The target is a DUF982 domain-containing protein from Hyphomicrobiales.

Target sequence: MRRQQEGRKGHLTPEEQRRYRLAKRRIREFEPVPVVVAKRGAVEICRLDDAVILLIGKWPPAFATSAKRLTAISLCREALEGRIWPDIARKAFVSAAEEAGLLNTAPPTAGPQERA

Starting nanobody, numbered sequentially along the chain: EVQLVESGGGLVQPGGSLRLSCAASGRTSNIIFMAWYRQAPGKGRELVAGIIIGVGELYADSVKGRFTISRDNAKNTLYLQMNSLRPEDTAVYYCAALTRTDPGGSDSDIIFTSYWGQGTLVTVSS

Modelled complex:
Amino acid sequence: MRRQQEGRKGHLTPEEQRRYRLAKRRIREFEPVPVVVAKRGAVEICRLDDAVILLIGKWPPAFATSAKRLTAISLCREALEGRIWPDIARKAFVSAAEEAGLLNTAPPTAGPQERA
Amino acid sequence: EVQLVESGGGLVQPGGSLRLSCAASGRTSNIIFMAWYRQAPGKGRELVAGIIIGVGELYADSVKGRFTISRDNAKNTLYLQMNSLRPEDTAVYYCAALTRTDPGGSDSDIIFTSYWGQGTLVTVSS
Repeated sequence: MRRQQEGRKGHLTPEEQRRYRLAKRRIREFEPVPVVVAKRGAVEICRLDDAVILLIGKWPPAFATSAKRLTAISLCREALEGRIWPDIARKAFVSAAEEAGLLNTAPPTAGPQERA
Repeated sequence: EVQLVESGGGLVQPGGSLRLSCAASGRTSNIIFMAWYRQAPGKGRELVAGIIIGVGELYADSVKGRFTISRDNAKNTLYLQMNSLRPEDTAVYYCAALTRTDPGGSDSDIIFTSYWGQGTLVTVSS
């Protein structure tokens, strides 16, 4: 049950503050992408700026001129500027990472990926 | 330079359908992303759906299951099939394209340019 407001403006309940913070993080973050980074090992990338750092600074040289890498860089920058959703940049990043062999697919669990 | 021309807007009853088209011309080979945005009166422009060339598409939560974005690569035309239209879908719909140009041959010299159409009005009303 909501408490009756006493006319103060701008006061947020703890739940409203949490929703605001989560919405703000969602502007800059996306669903985690598991990758394997040289010398760091397995990590999860869930922020636009971290994806850009990997794309620019730690990309395998064999894929340096890849159209998928360049598109991922472009869309991460567009998302950082707020012109597209982070999920669009994520999709481009996953496609580039897959091409470059960086995705850390979880080991097969017992079940559907193996013979029955 | 890229030119974008939208068409297909109009007046439709709630529950109806429309198909928007966006013809792209000019130097279209540099396009890396195309999208539909919309702007309702008194509101900001919002992304509705987008296509990443060679990768796939995504949708705003408010239109998932009702709208379908697609592209005819041979005609350089972007489409938005809008089904089960609601009054809150009323807006001017804009086609947008993002291009990547590399005039200096270095990653630091890459230029990204956005192009916009003039918009097409969609009105969903009884």

Every structure and effect here comes from computational prediction, with nothing measured in the lab.

We begin with L58I in the nanobody's CDR2, where the leucine rests against target D87, I88 and K91. The variant is a far poorer predicted binder than the start, which stays the current lead. It has no reliable pose to inspect, but branching closer to the backbone may fit badly here.

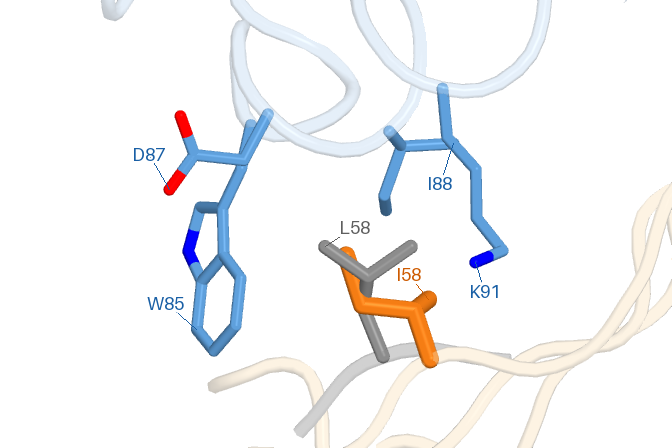
L58I beside target W85, D87, I88 and K91, with the old side chain gray, the new one orange and target residues blue. The close-ups each come from a single predicted structure, whose polar contacts are dashed; a bond that most other predictions lack is treated as absent in the text.

Next door, E57A removes a glutamate that only grazes target K91. Predicted binding is improved, and this becomes the current lead. The alanine makes equally little contact with that lysine, so the contacts do not explain the gain.

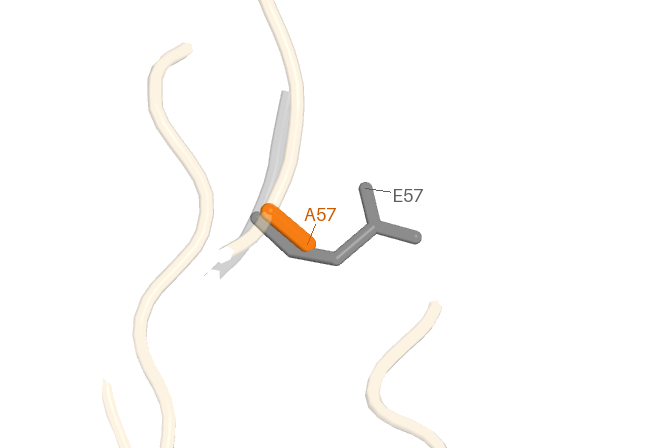
E57A, with no target residue near enough to be drawn.

In CDR1, F33L replaces a ring lying on the target's hydrophobic L75, I84 and I88. Computed binding goes down sharply, and the swap is dropped. The binder cannot be placed with confidence; leucine is still greasy, but probably lacks the broad, flat face needed to cover this patch.

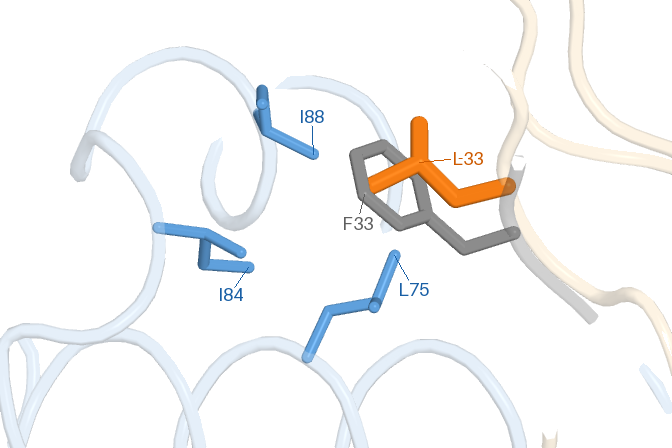
F33L with target L75, I84 and I88.

L58S shortens the CDR2 leucine, which in the current lead touches target W85, D87, I88 and K91. This is a far better predicted binder, and the swap is carried forward with E57A. Serine keeps contact with target W85 and I88 and adds a hydrogen bond to K91. A small polar group seems to suit this partly charged spot better than leucine or isoleucine does.

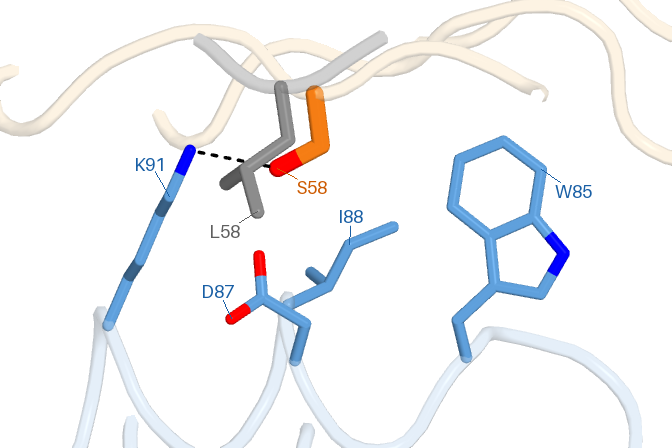
L58S with target W85, D87, I88 and K91.

Over in CDR3, D107I replaces an aspartate that forms a salt bridge with target R69. Predicted binding is essentially unchanged, so the current lead stands. The isoleucine leans on target I73 instead, perhaps making up in hydrophobic contact what it loses in charge pairing.

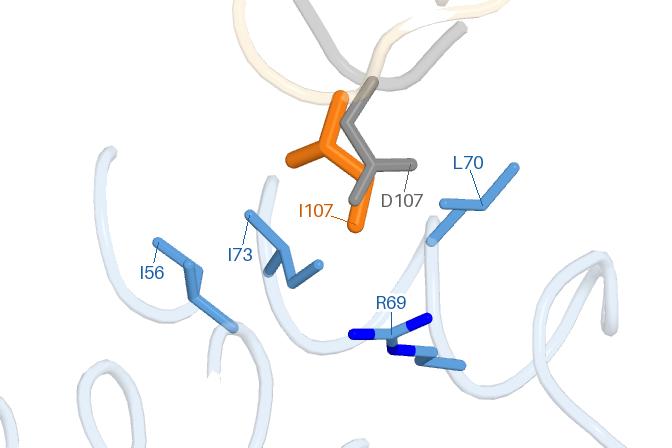
D107I near target R69, L70 and I73.

F33R puts arginine in place of the ring that covers target L75, I84 and I88. Predicted binding is greatly reduced, and phenylalanine stays. No trustworthy complex emerges, plausibly because a charged group is costly to bury among aliphatic side chains.

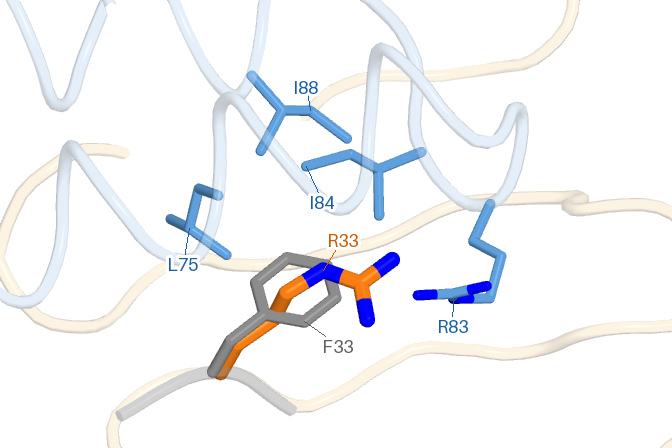
F33R with target L75, R83, I84 and I88.

I52R+I110P changes two loops: I52 in CDR2 sits against target L75, I88, K91 and A92, while I110 in CDR3 touches target L70. The result is a much poorer predicted binder, and neither swap is kept. Its pose is uncertain. Arginine may disrupt the hydrophobic packing, or proline may distort CDR3, and this variant cannot separate the two.

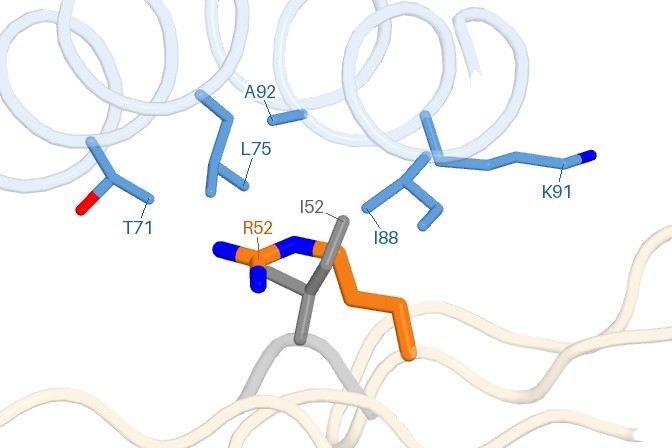
I52R among target T71, L75, I88, K91 and A92.

R100K+I110F alters two CDR3 residues that both contact target L70. Computed binding holds about level, and the pair is set aside. Both new side chains still reach that leucine, while the salt bridge from binder D107 to target R69 disappears. Apparently the packing here is adaptable and the bridge dispensable.

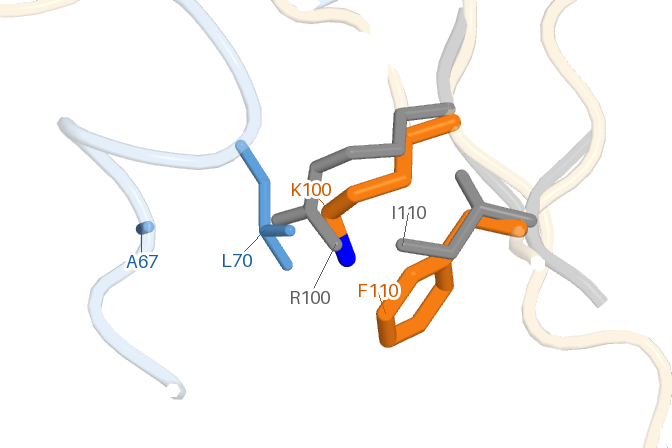
R100K+I110F beside target A67 and L70.

L98H exchanges a CDR3 leucine that lies against target E78. There is no real change in predicted binding, and the current lead keeps its leucine. Histidine hardly reaches the glutamate, but binder F112 picks up contacts with target L75 and E78, which may compensate.

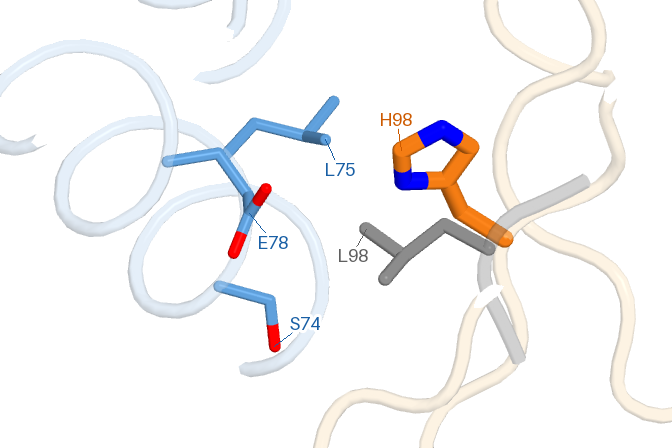
L98H with target S74, L75 and E78.

F33N substitutes a small amide for the ring on target L75, I84 and I88. Computed binding goes down steeply, so the swap is discarded. The prediction settles on no dependable arrangement, and asparagine is presumably too short and polar for this surface.

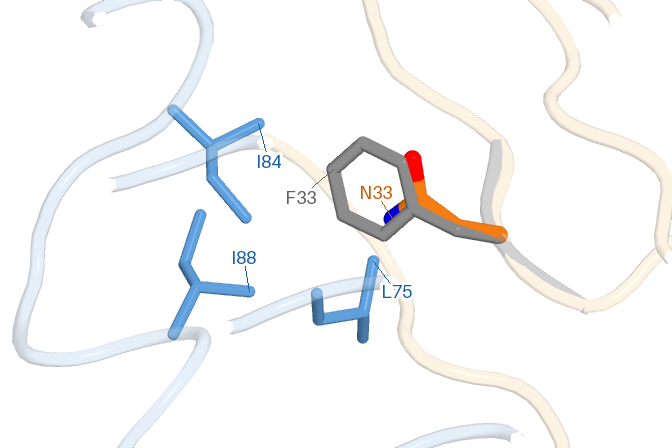
F33N laid onto the earlier design's pose, with target L75, I84 and I88.

F33S+I110Y replaces that same ring with serine and the isoleucine touching target L70 with tyrosine. This variant is a far poorer predicted binder and goes no further. Without a credible pose there are no new contacts to read. The other swaps at binder position 33 make serine the likelier cause, though the tyrosine is not tested alone.

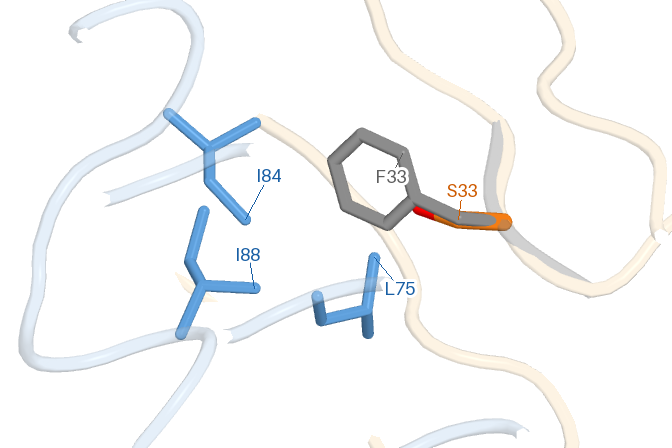
F33S laid onto the earlier design's pose, with target L75, I84 and I88.

I32Q changes the neighbouring CDR1 residue, which contacts target T71. Predicted binding is about the same, leaving the current lead in place. Glutamine keeps that contact and hydrogen-bonds to target S74. The new bond may simply repay the cost of taking water away from the amide.

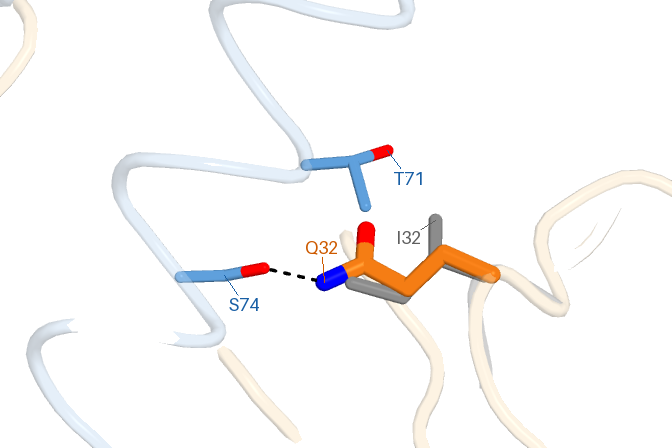
I32Q near target T71 and S74, with the old binder laid onto the new pose.

In L98P+R100L, the outgoing CDR3 residues touch target E78 and L70, respectively. Computed binding barely moves, and neither swap is retained. Proline meets target L75 and E78, and the new leucine spans L70, I73 and S74. Elsewhere, binder N30 and I32 gain contacts with target A67 and K68, while binder I52 loses target L75 and I88 and binder V55 loses target S95. It looks as though packing is redistributed with no net benefit.

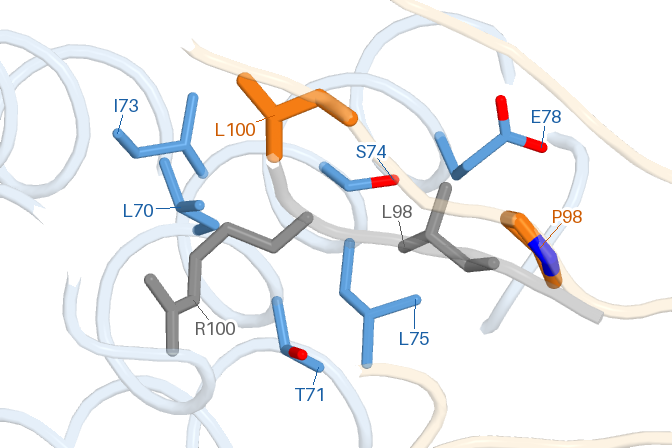
L98P+R100L near target L70, I73, S74, L75 and E78, with the old binder laid onto the new pose.

I52F+A57E enlarges the isoleucine nestled among target L75, I88, K91 and A92, and restores glutamate at binder position 57, whose backbone now hydrogen-bonds to target K91. Predicted binding is reduced by a wide margin, so the current lead is retained. The binder's placement is unreliable. The ring may be too bulky, but glutamate has already fared worse than alanine, so either swap could contribute.

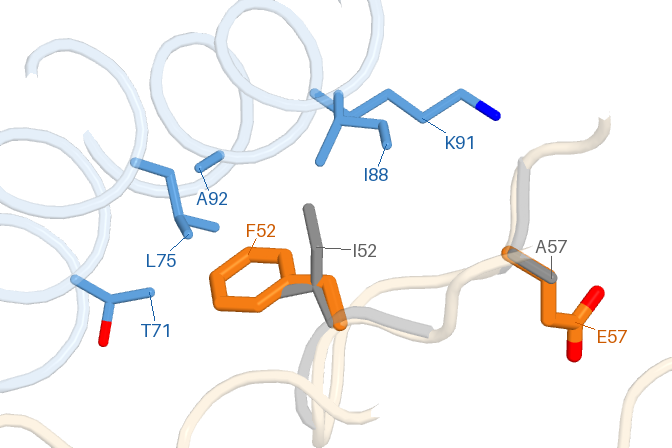
I52F+A57E laid onto the earlier design's pose, with target T71, L75, I88, K91 and A92.

R100S+D107S removes two CDR3 charges, the arginine lying on target L70 and the aspartate paired with target R69. Computed binding goes up, and both swaps join the current lead. Binder S100 hydrogen-bonds to target S74, and binder S107 to target R69. The binder's I32, D102 and I110 also gain contacts with target L75, L70 and I73, respectively. Smaller side chains may let the loop settle against the helix, though neither swap can be credited alone.

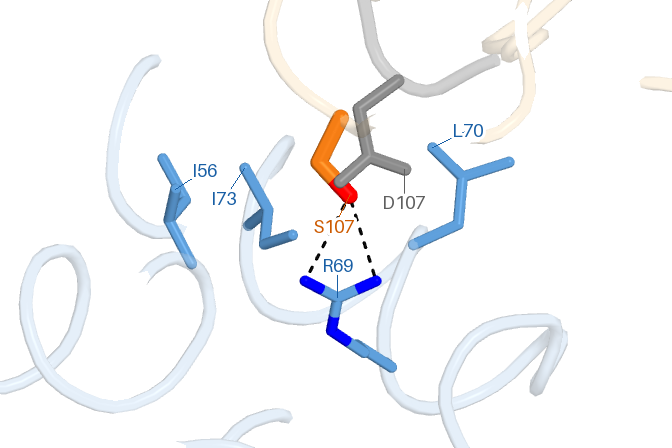
D107S near target R69, L70 and I73.

F112Y adds a hydroxyl to a CDR3 ring that now rests on target R77 and E78. The variant is neither a better nor a poorer predicted binder to any clear degree, and is not adopted. Tyrosine keeps the contact with target R77 but not E78, suggesting some latitude in how this ring sits.

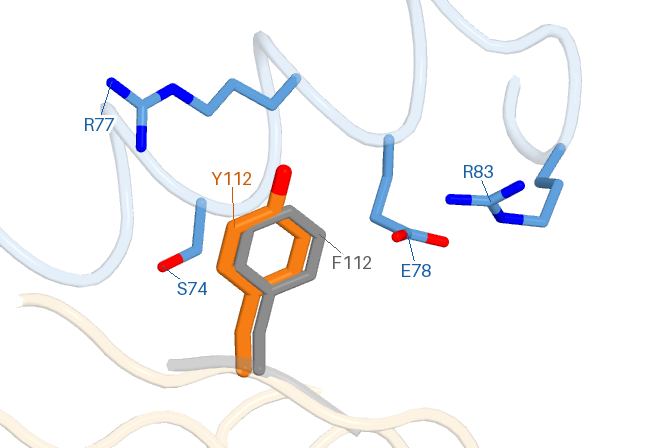
F112Y with target S74, R77, E78 and R83.

D102L+S107D replaces the CDR3 aspartate touching target L70 and the serine bonded to target R69. Predicted binding is effectively unchanged, and the current lead stays. The leucine still contacts target L70, and the restored aspartate remakes its salt bridge with R69. Together, a greasier contact and a charge pair seem to offer no advantage here.

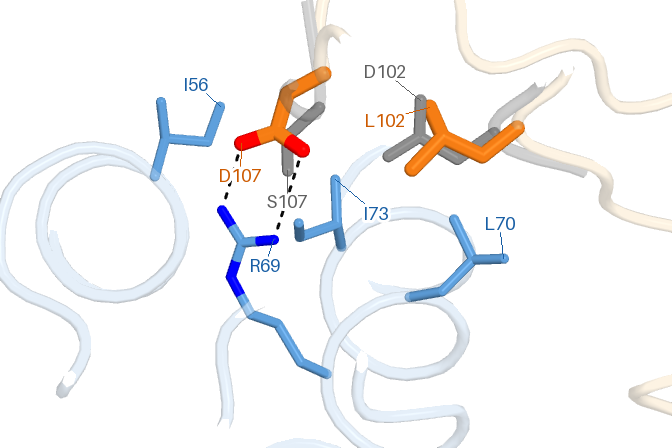
D102L+S107D near target R69, L70 and I73.

F33V trades the ring over target L75, I84 and I88 for a short, branched side chain. Computed binding goes down heavily, and the swap is rejected. No convincing pose is found. As with leucine, hydrophobicity alone appears insufficient without the ring's reach and shape.

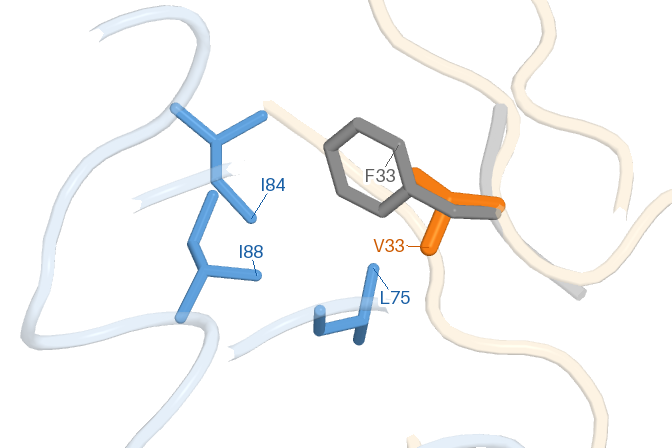
F33V with target L75, I84 and I88.

The best design overall carries E57A+L58S+R100S+D107S. It is a far better predicted binder than the start, and its interface is modelled with confidence.

Final sequence: EVQLVESGGGLVQPGGSLRLSCAASGRTSNIIFMAWYRQAPGKGRELVAGIIIGVGASYADSVKGRFTISRDNAKNTLYLQMNSLRPEDTAVYYCAALTSTDPGGSSSDIIFTSYWGQGTLVTVSS

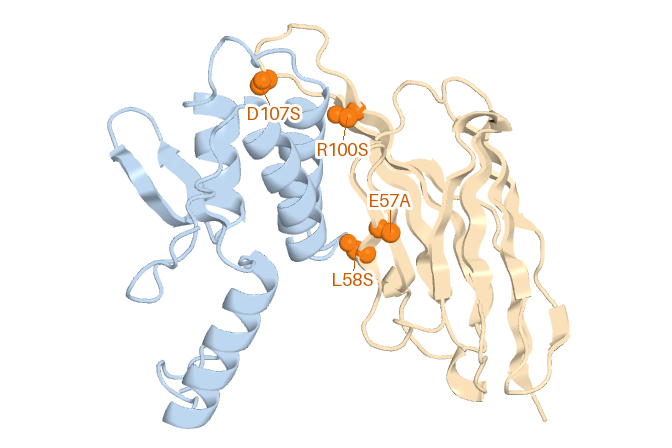
The whole final complex, with the target pale blue, the binder pale orange and the side chains that differ from the start as orange spheres.

The predictions favor a binder that covers the target's L75, I84 and I88 patch with phenylalanine at position 33, supported by isoleucine at 52. Leucine, valine, asparagine and arginine at 33 all greatly reduce predicted binding and are best avoided. Serine at 33 and arginine or phenylalanine at 52 also look unfavorable, although they appear only in paired swaps. Around this core, binder L47 and A60 contact target W85, binder Y37 hydrogen-bonds to the backbone of target R83, and binder V55 meets target K91 and S95; none of these binder positions is varied.

Near target K91, the preference is for small CDR2 residues: alanine over glutamate at 57, and especially serine over leucine or isoleucine at 58. Along the target helix from R69 to E78, the predictions favor serines at binder positions 100 and 107 together, each making a hydrogen bond. Otherwise that face tolerates varied side chains at binder positions 32, 98, 102, 110 and 112, and an extra contact or salt bridge there does not by itself imply better predicted binding.